Mutating an antibody Fv against a copper amine oxidase-like N-terminal domain-containing protein

The starting design was an antibody Fv modelled against a copper amine oxidase-like N-terminal domain-containing protein from a Bacillota bacterium, possibly a single domain of it. All structures and outcomes here were computed predictions, untested by experiment.

Target: MGVSLTAATKKLFVPARAAFEAKGAAVSFDAADPKNPVLVARKGATEIRVPINTNLAYVNGTAVELDGVAVFTGSGTTYVPQSAVDLIA

Starting design: VH: DVQLVESGGGLVQPGGSLRLSCTVSGISISNKGFTWVRQAPGKGLEYIGYIYNDEFIEYADSVKGRFTISKDTSKNTVYLQMNSLRAEDTAVYYCARSYDYSGALGLWGQGTLVTVSS VL: DIQMTQSPSTLSASVGDRVTITCQSSQNLNDDSYLSWYQQKPGKAPKLLIYWTSYLESGVPSRFSGSGSGTEFTLTISSLQPDDFATYYCAGAWENSPSTFGQGTKLEIK

Predicted complex (target, then binder):
């Protein structure tokens, strides 16, 4: 179940846990700073870190700009751009 | 100072419709999450739905298909359109600011009463 | 859907008491789920106390604390004050499930 997108601006946003797990990655959150949580996806030697409410991802520490913003919804679902998930091989 | 003020509540018959407004002052509602929560008289809190923007809107199962949440950023107002109202929709309706970093409902309006009765 | 069950439904206590309220979820909330606690006084809107299970909201007295993991979460008031008599709600969220409030715990003066 995805979030509705407008016809005028179409970016593929996916439920992060489901999408990363479908690629075999384990998902967790780093809330050491609770006002700046980071979604963490790990598969093998690859670690993807996606700071929430940013358009950035870090692949083993290297910054990659995303084409959308990672969002927590009020129901607790995290959505990320598909481009973040595509960073996992 | 951030304030949320709900309005538009009142008496409506079963099957009727009503639109609630949550007017926000002190911050822009653009790219910020807002949640509607209701509380039936003498009962607990019930999640109704959430809006971040026109791309991210969620509803509780109990209201899907009957209620619609929207924003008008030019009026800095969040709306709850309620259709096909039933007696069990009788409640005080609150809007709340959903913090982007936690999803927690950190700021609340005082609520507006909706009574659905013949 | 996630079910959030609070216990007890009503709690009587005296000023100065240590009070614990429990919230139990029907599913594990350890990953990307949120657990928060709210206080509500009669005729007023709820007020956020705790988010992310254990983080104190700004302006909330330090006598409030939260803890828990998995399916069991607690709100503790270390030394009850007159201002703390109210109804308390937990709320949990889970990916692919609607957000859910517990049914509430009414804290009354003994």
């Amino acid at each position: 179940m995805g979030v509705s997108l407008t016809a005028a601006t179409k970016k593929l946003f996916v439920p992060a846990r489901a999408a990363f797990e479908a690629k075999g990655a384990a998902v967790s959150f780093d809330a050491a700073d609770p006002k700046n949580p980071v979604l963490v996806a790990r598969k093998g030697a690859t670690e993807i870190r996606v700071p929430i409410n940013t358009n950035l991802a870090y692949v083993n520490g290297t910054a990659v700009e995303l084409d959308g913003v990672a969002v927590f919804t009020g129901s607790g679902t995290t959505y990320v751009p598909q481009s973040a998930v595509d960073l996992i091989a | 100072d951030v304030q949320l003020v709900e309005s538009g509540g009142g008496l409506v018959q079963p099957g009727g419709s009503l639109r609630l407004s949550c007017t926000v002052s002190g911050i822009s509602i653009s790219n910020k999450g807002f949640t509607w929560v209701r509380q039936a008289p003498g009962k607990g809190l019930e999640y109704i739905g959430y809006i971040y923007n026109d791309e991210f809107i969620e509803y509780a199962d109990s209201v899907k298909g009957r209620f619609t949440i929207s924003k008008d950023t030019s009026k800095n107002t969040v709306y709850l359109q309620m259709n096909s109202l039933r007696a069990e929709d009788t409640a005080v309706y609150y809007c709340a600011r959903s913090y982007d970093y936690s999803g927690a409902l950190g700021l609340w309006g005082q609520g507006t009463l909706v009574t659905v009765s013949s | 859907d996630i079910q959030m069950t609070q216990s007890p439904s009503t709690l009587s206590a005296s000023v100065g008491d240590r009070v614990t309220i429990t919230c139990q979820s029907s599913q594990n909330l350890n990953d990307d789920s949120y657990l928060s606690w709210y206080q509500q006084k009669p005729g007023k809107a709820p007020k956020l106390l705790i988010y992310w299970t254990s983080y104190l909201e700004s302006g909330v007295p330090s006598r409030f604390s939260g803890s828990g993991s998995g399916t069991e979460f607690t709100l503790t008031i270390s030394s009850l004050q007159p201002d703390d008599f109210a109804t308390y709600y937990c709320a949990g969220a889970w990916e692919n499930s609607p957000s859910t409030f517990g049914q509430g715990t009414k804290l009354e003066i003994k």

Numbering is sequential along each chain, and binder residues are marked VH or VL. VH Y50, VH Y52 and VH F56 covered a mostly strand surface formed by target F13, V71, T73, G74 and Y79. VH Y101, VL W52 and VL Y55 gathered around the target loop running from A31 to P37. VL D31 and VL E95 formed salt bridges with R17, on a target helix.

1. VL D31S replaced the CDR-L1 aspartate paired with target R17. Predicted binding was essentially unchanged, and the starting design remained the template. The serine found no lasting contact, which suggested that this salt bridge was dispensable.

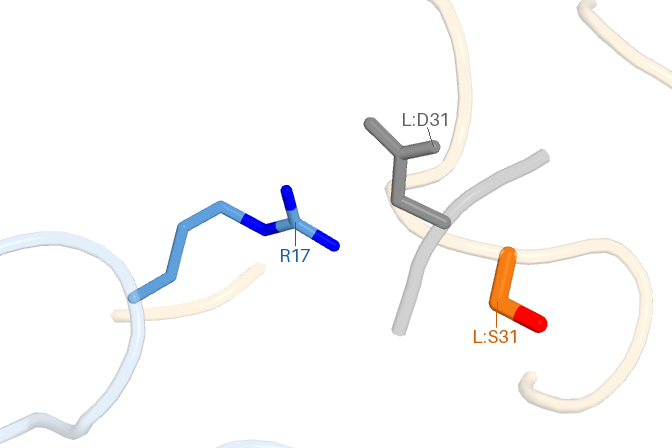
VL D31S beside target R17, with the old side chain in gray, the new one in orange and target residues in blue. The close-ups each come from a single predicted structure, whose polar contacts are dashed; the discussion ignores those that don't recur across predictions.

2. VH Y101E put an acid in place of the CDR-H3 tyrosine lying against target K35 and P37. Predicted affinity fell. The variant could not be placed reliably, but the earlier pose hinted that a ring suited the proline and the lysine's hydrocarbon stem better than a charge did.

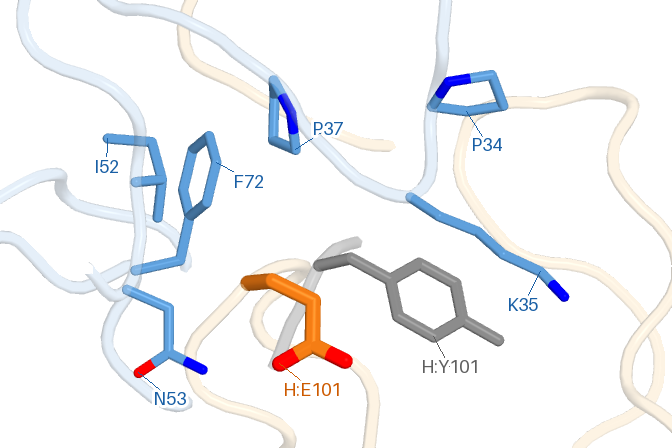
VH Y101E near target K35, P37 and N53.

3. VH F56H+Y101F came with VL E95D+N96G. The old VH rings had touched target F13 and Y79, and K35 and P37, respectively, while the VL pair engaged R17 and T77. Predicted binding was reduced. With no dependable pose, the loss could not be traced to any one mutation.

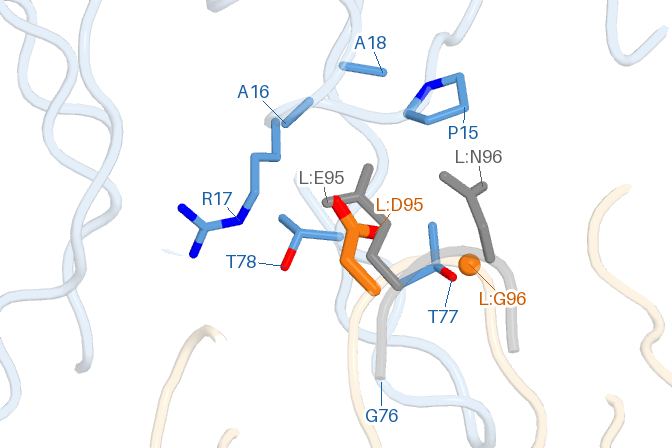
VL E95D+N96G near target R17, G76 and T77.

4. VL Y34L+A93L+E95D+S99P altered the tyrosine against target F72 and G76, the glutamate against R17 and T77, and two small residues that grazed the loop around S75. Predicted affinity rose, and this variant became the template. VL L93 and VL P99 both rested on target S75, VL L34 kept F72, and VL D95 kept the R17 salt bridge. Elsewhere, VH D100 gained a backbone hydrogen bond to target N53, and VL Y51 met P34. A closer fit around S75 may have helped, although no mutation was isolated.

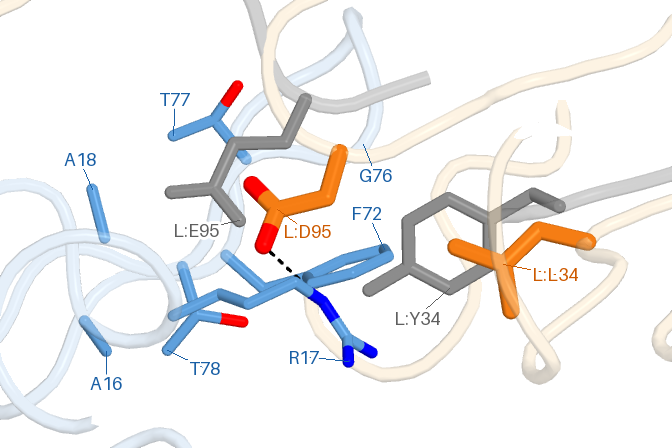
VL Y34L+E95D with target R17, F72 and G76.

5. VL D95N removed the charge that paired with target R17. Predicted affinity held about level, and the template was kept. The asparagine still lay against R17, while VL W52 lost target F29. The charge appeared to be optional here.

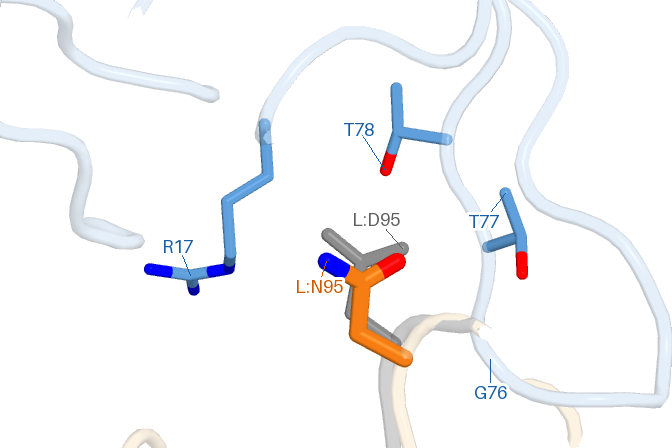
VL D95N beside target R17 and T77.

6. VL Y51T shortened a framework residue that touched target P34. The mutation reduced predicted binding. Threonine made no persistent contact, and the VH D100 bond to target N53 disappeared. Aromatic rings stack well on proline, and threonine probably lacked the reach.

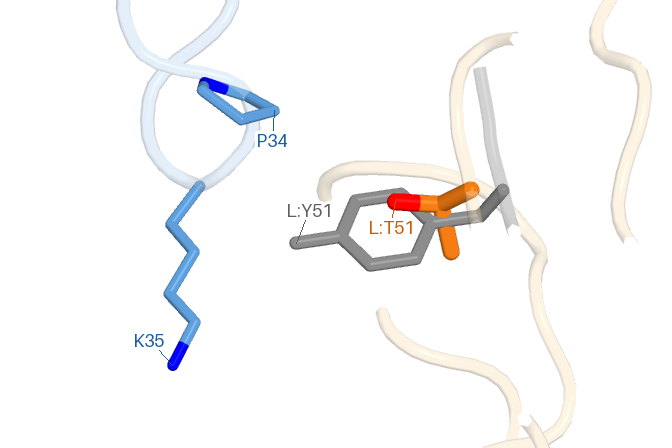
VL Y51T near target P34 and K35.

7. VL D95Q exchanged the acid bridging to target R17 for a longer, neutral amide. There was no appreciable change in predicted binding, so the template stayed. Glutamine leaned on R17, and VH D100 lost its bond to target N53. As with asparagine, contact without a salt bridge seemed sufficient.

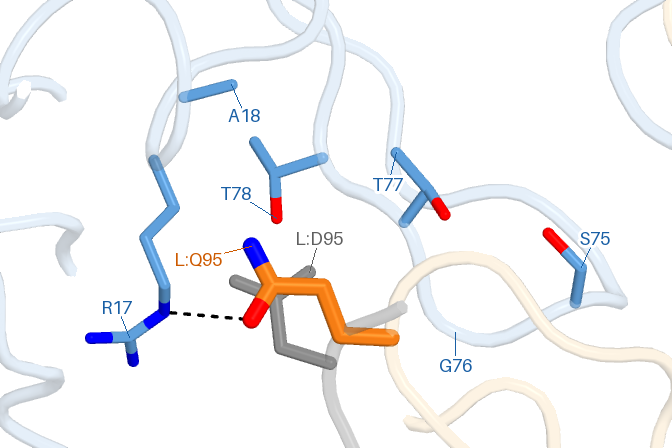
VL D95Q with target R17, S75 and T77.

8. VH Y50I+D100I+Y101A was combined with VL L34I. In that order, the old residues had contacted target T73 and G74, N53, K35 and P37, and F72. Predicted affinity fell sharply. No trustworthy pose emerged. Removing two interface tyrosines was a plausible cause, but could not be separated from the other changes.

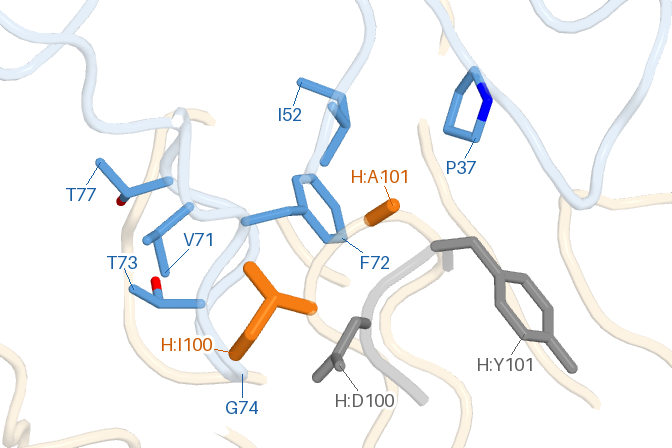
VH D100I+Y101A near target P37, I52 and F72, with the variant laid onto the earlier design's pose.

9. VL D31S was made on the current template, where the aspartate had no stable target contact. Predicted binding improved, and the variant was adopted as the template. Serine settled against target F29, and VL N30 formed hydrogen bonds to R17 and the G76 backbone. VL D32 gave up a salt bridge to target R17, and VL W52 left P37. A small neutral residue may have suited the F29 ring better than aspartate. Since the same mutation had been neutral in variant 1, its benefit apparently depended on the surrounding VL residues.

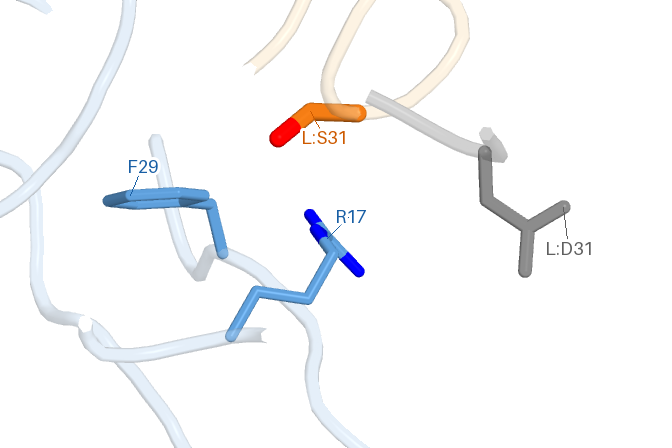
VL D31S with target R17 and F29, with the old binder laid onto the new pose.

10. VL W52D replaced the CDR-L2 tryptophan covering target A31 and P34. Predicted affinity dropped. Aspartate held no steady contact, and the contacts just gained by VL N30 and VL S31 were lost. VH Y52 and VH D100 gained hydrogen bonds to target N53, and VL D32 paired with R17 again, but these apparently could not replace the broad indole surface.

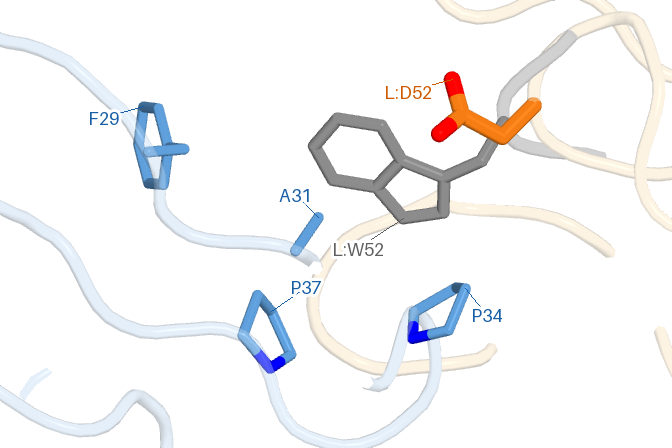
VL W52D among target F29, A31, P34 and P37.

11. VL S31D+L93R+S97N+P99M changed the serine on target F29, the leucine on F72, S75 and G76, and two further residues at S75. The result was reduced predicted binding. VL D31 and VL D32 formed salt bridges with target R17, while VL N30 lost its hydrogen bonds. VL R93 met target G74, VL M99 only skimmed it, and VL N97 remained marginal. Longer side chains may have fitted this loop poorly, though individual effects were unresolved.

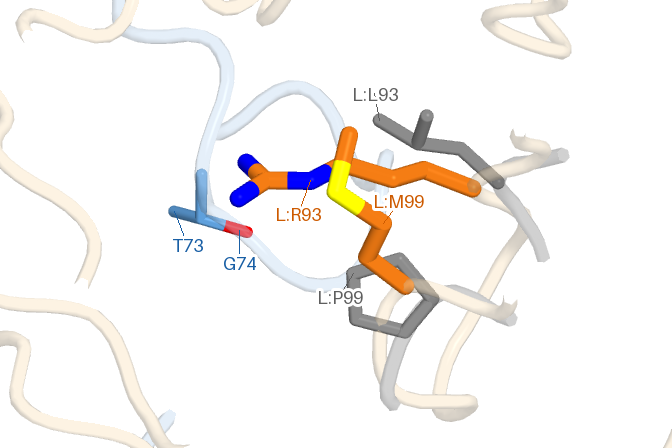
VL L93R+P99M near target T73 and G74, with the old binder laid onto the new pose.

12. VL N30W replaced the asparagine hydrogen-bonded to target R17 and the G76 backbone. Predicted affinity rose, making this the new template. The tryptophan merely brushed R17, so its own contacts did not explain the gain. The effect may have been indirect: VL W52 regained target P37, and VL D95 formed a main-chain hydrogen bond with the S75 backbone.

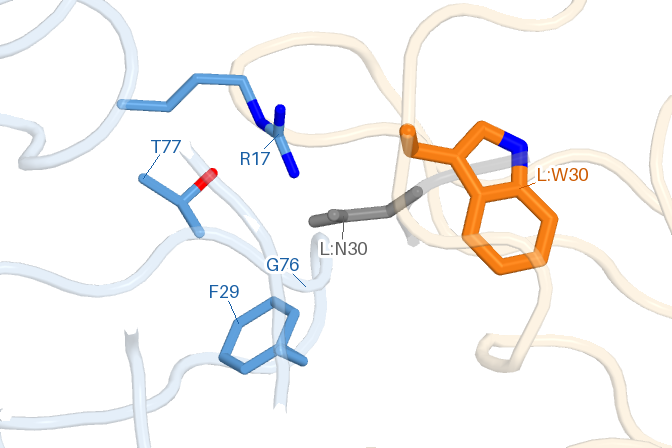
VL N30W near target R17, F29 and G76.

13. VH E55V+F56H+Y101F was joined with VL L93I. The glutamate had grazed target K10, the phenylalanine covered F13, V71 and Y79, the tyrosine met K35 and P37, and the leucine touched G76. Predicted binding was greatly reduced, and no reliable pose was obtained. VH F56H+Y101F had also appeared in variant 3, which cast suspicion on that pair without isolating it.

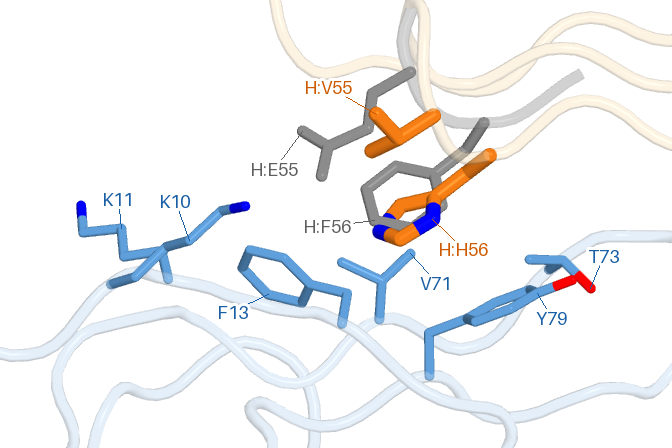
VH E55V+F56H near target K10, F13, V71 and Y79.

14. VL S31E placed a longer, acidic side chain where serine touched target F29. A large fall in predicted affinity followed. Glutamate contacted target S28 and F29 and formed a salt bridge with R17. However, VL W52 lost F29, and the backbone bonds of VH D100 to target N53 and VL W94 to S75 broke. Accommodating the glutamate probably disturbed the wider fit.

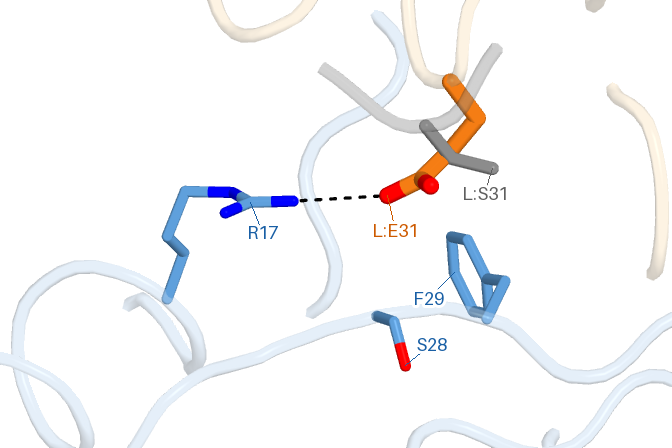
VL S31E with target R17, S28 and F29.

15. VH Y52P substituted proline for the CDR-H2 tyrosine resting on target V71. Predicted affinity fell steeply. Proline had no sustained contact, and the backbone bond between VL D95 and target S75 was lost. Both the missing ring and proline's backbone constraints could have contributed.

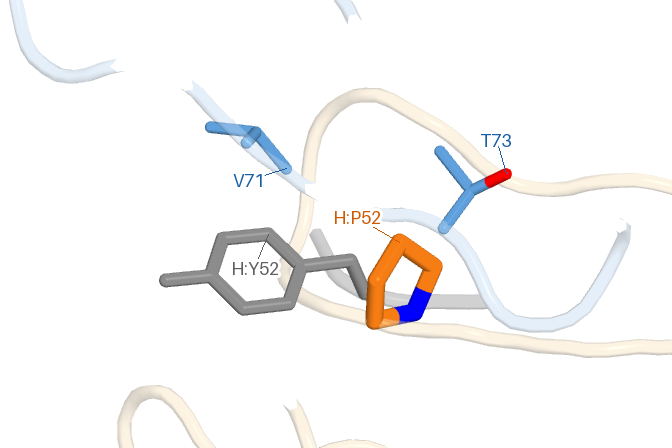
VH Y52P beside target V71 and T73.

16. VH F56Q put a polar amide in place of the ring spanning target F13, V71 and Y79. Predicted binding was much weaker. Glutamine retained only Y79, and was probably too polar and narrow to cover this hydrophobic patch.

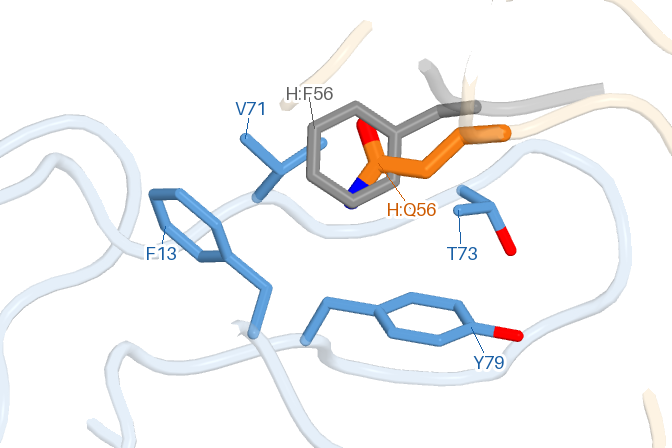
VH F56Q with target F13, V71 and Y79.

The best design overall was variant 12, which carried VL N30W+D31S+Y34L+A93L+E95D+S99P and an unchanged VH. Its interface was confidently modelled, and its predicted binding was far better than that of the starting design.

Final design: VH: DVQLVESGGGLVQPGGSLRLSCTVSGISISNKGFTWVRQAPGKGLEYIGYIYNDEFIEYADSVKGRFTISKDTSKNTVYLQMNSLRAEDTAVYYCARSYDYSGALGLWGQGTLVTVSS VL: DIQMTQSPSTLSASVGDRVTITCQSSQNLWSDSLLSWYQQKPGKAPKLLIYWTSYLESGVPSRFSGSGSGTEFTLTISSLQPDDFATYYCAGLWDNSPPTFGQGTKLEIK

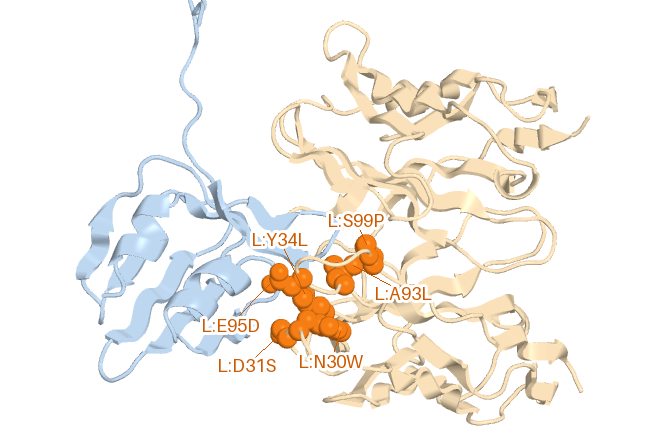
The final complex, with the target in pale blue, the binder in pale orange and side chains that differ from the start as orange spheres.

The predictions favored aromatic coverage of two target surfaces. VH Y52 and VH F56 covered the strand patch at target F13, V71 and Y79, with VH Y50 alongside on T73 and G74. VH Y101, VL Y51 and VL W52 lined the loop containing target P34 and P37. Every single mutation that removed one of these aromatic rings lowered predicted affinity, most severely on the strand patch.

Around target F72 to T77, the favored arrangement combined nonpolar VL L34, VL L93 and VL P99, which were introduced together, with hydrogen bonds from VH E58 and the CDR-L3 backbone. In that setting the predictions preferred a small neutral serine at VL 31, against target F29, and tryptophan at VL 30, for reasons less clear. Salt bridges to target R17 seemed to add little, since VL 95 accepted an acid or an amide about equally. The predictions argued against returning an acid to VL 31, and against trading interface aromatics for charged residues, smaller polar ones or proline.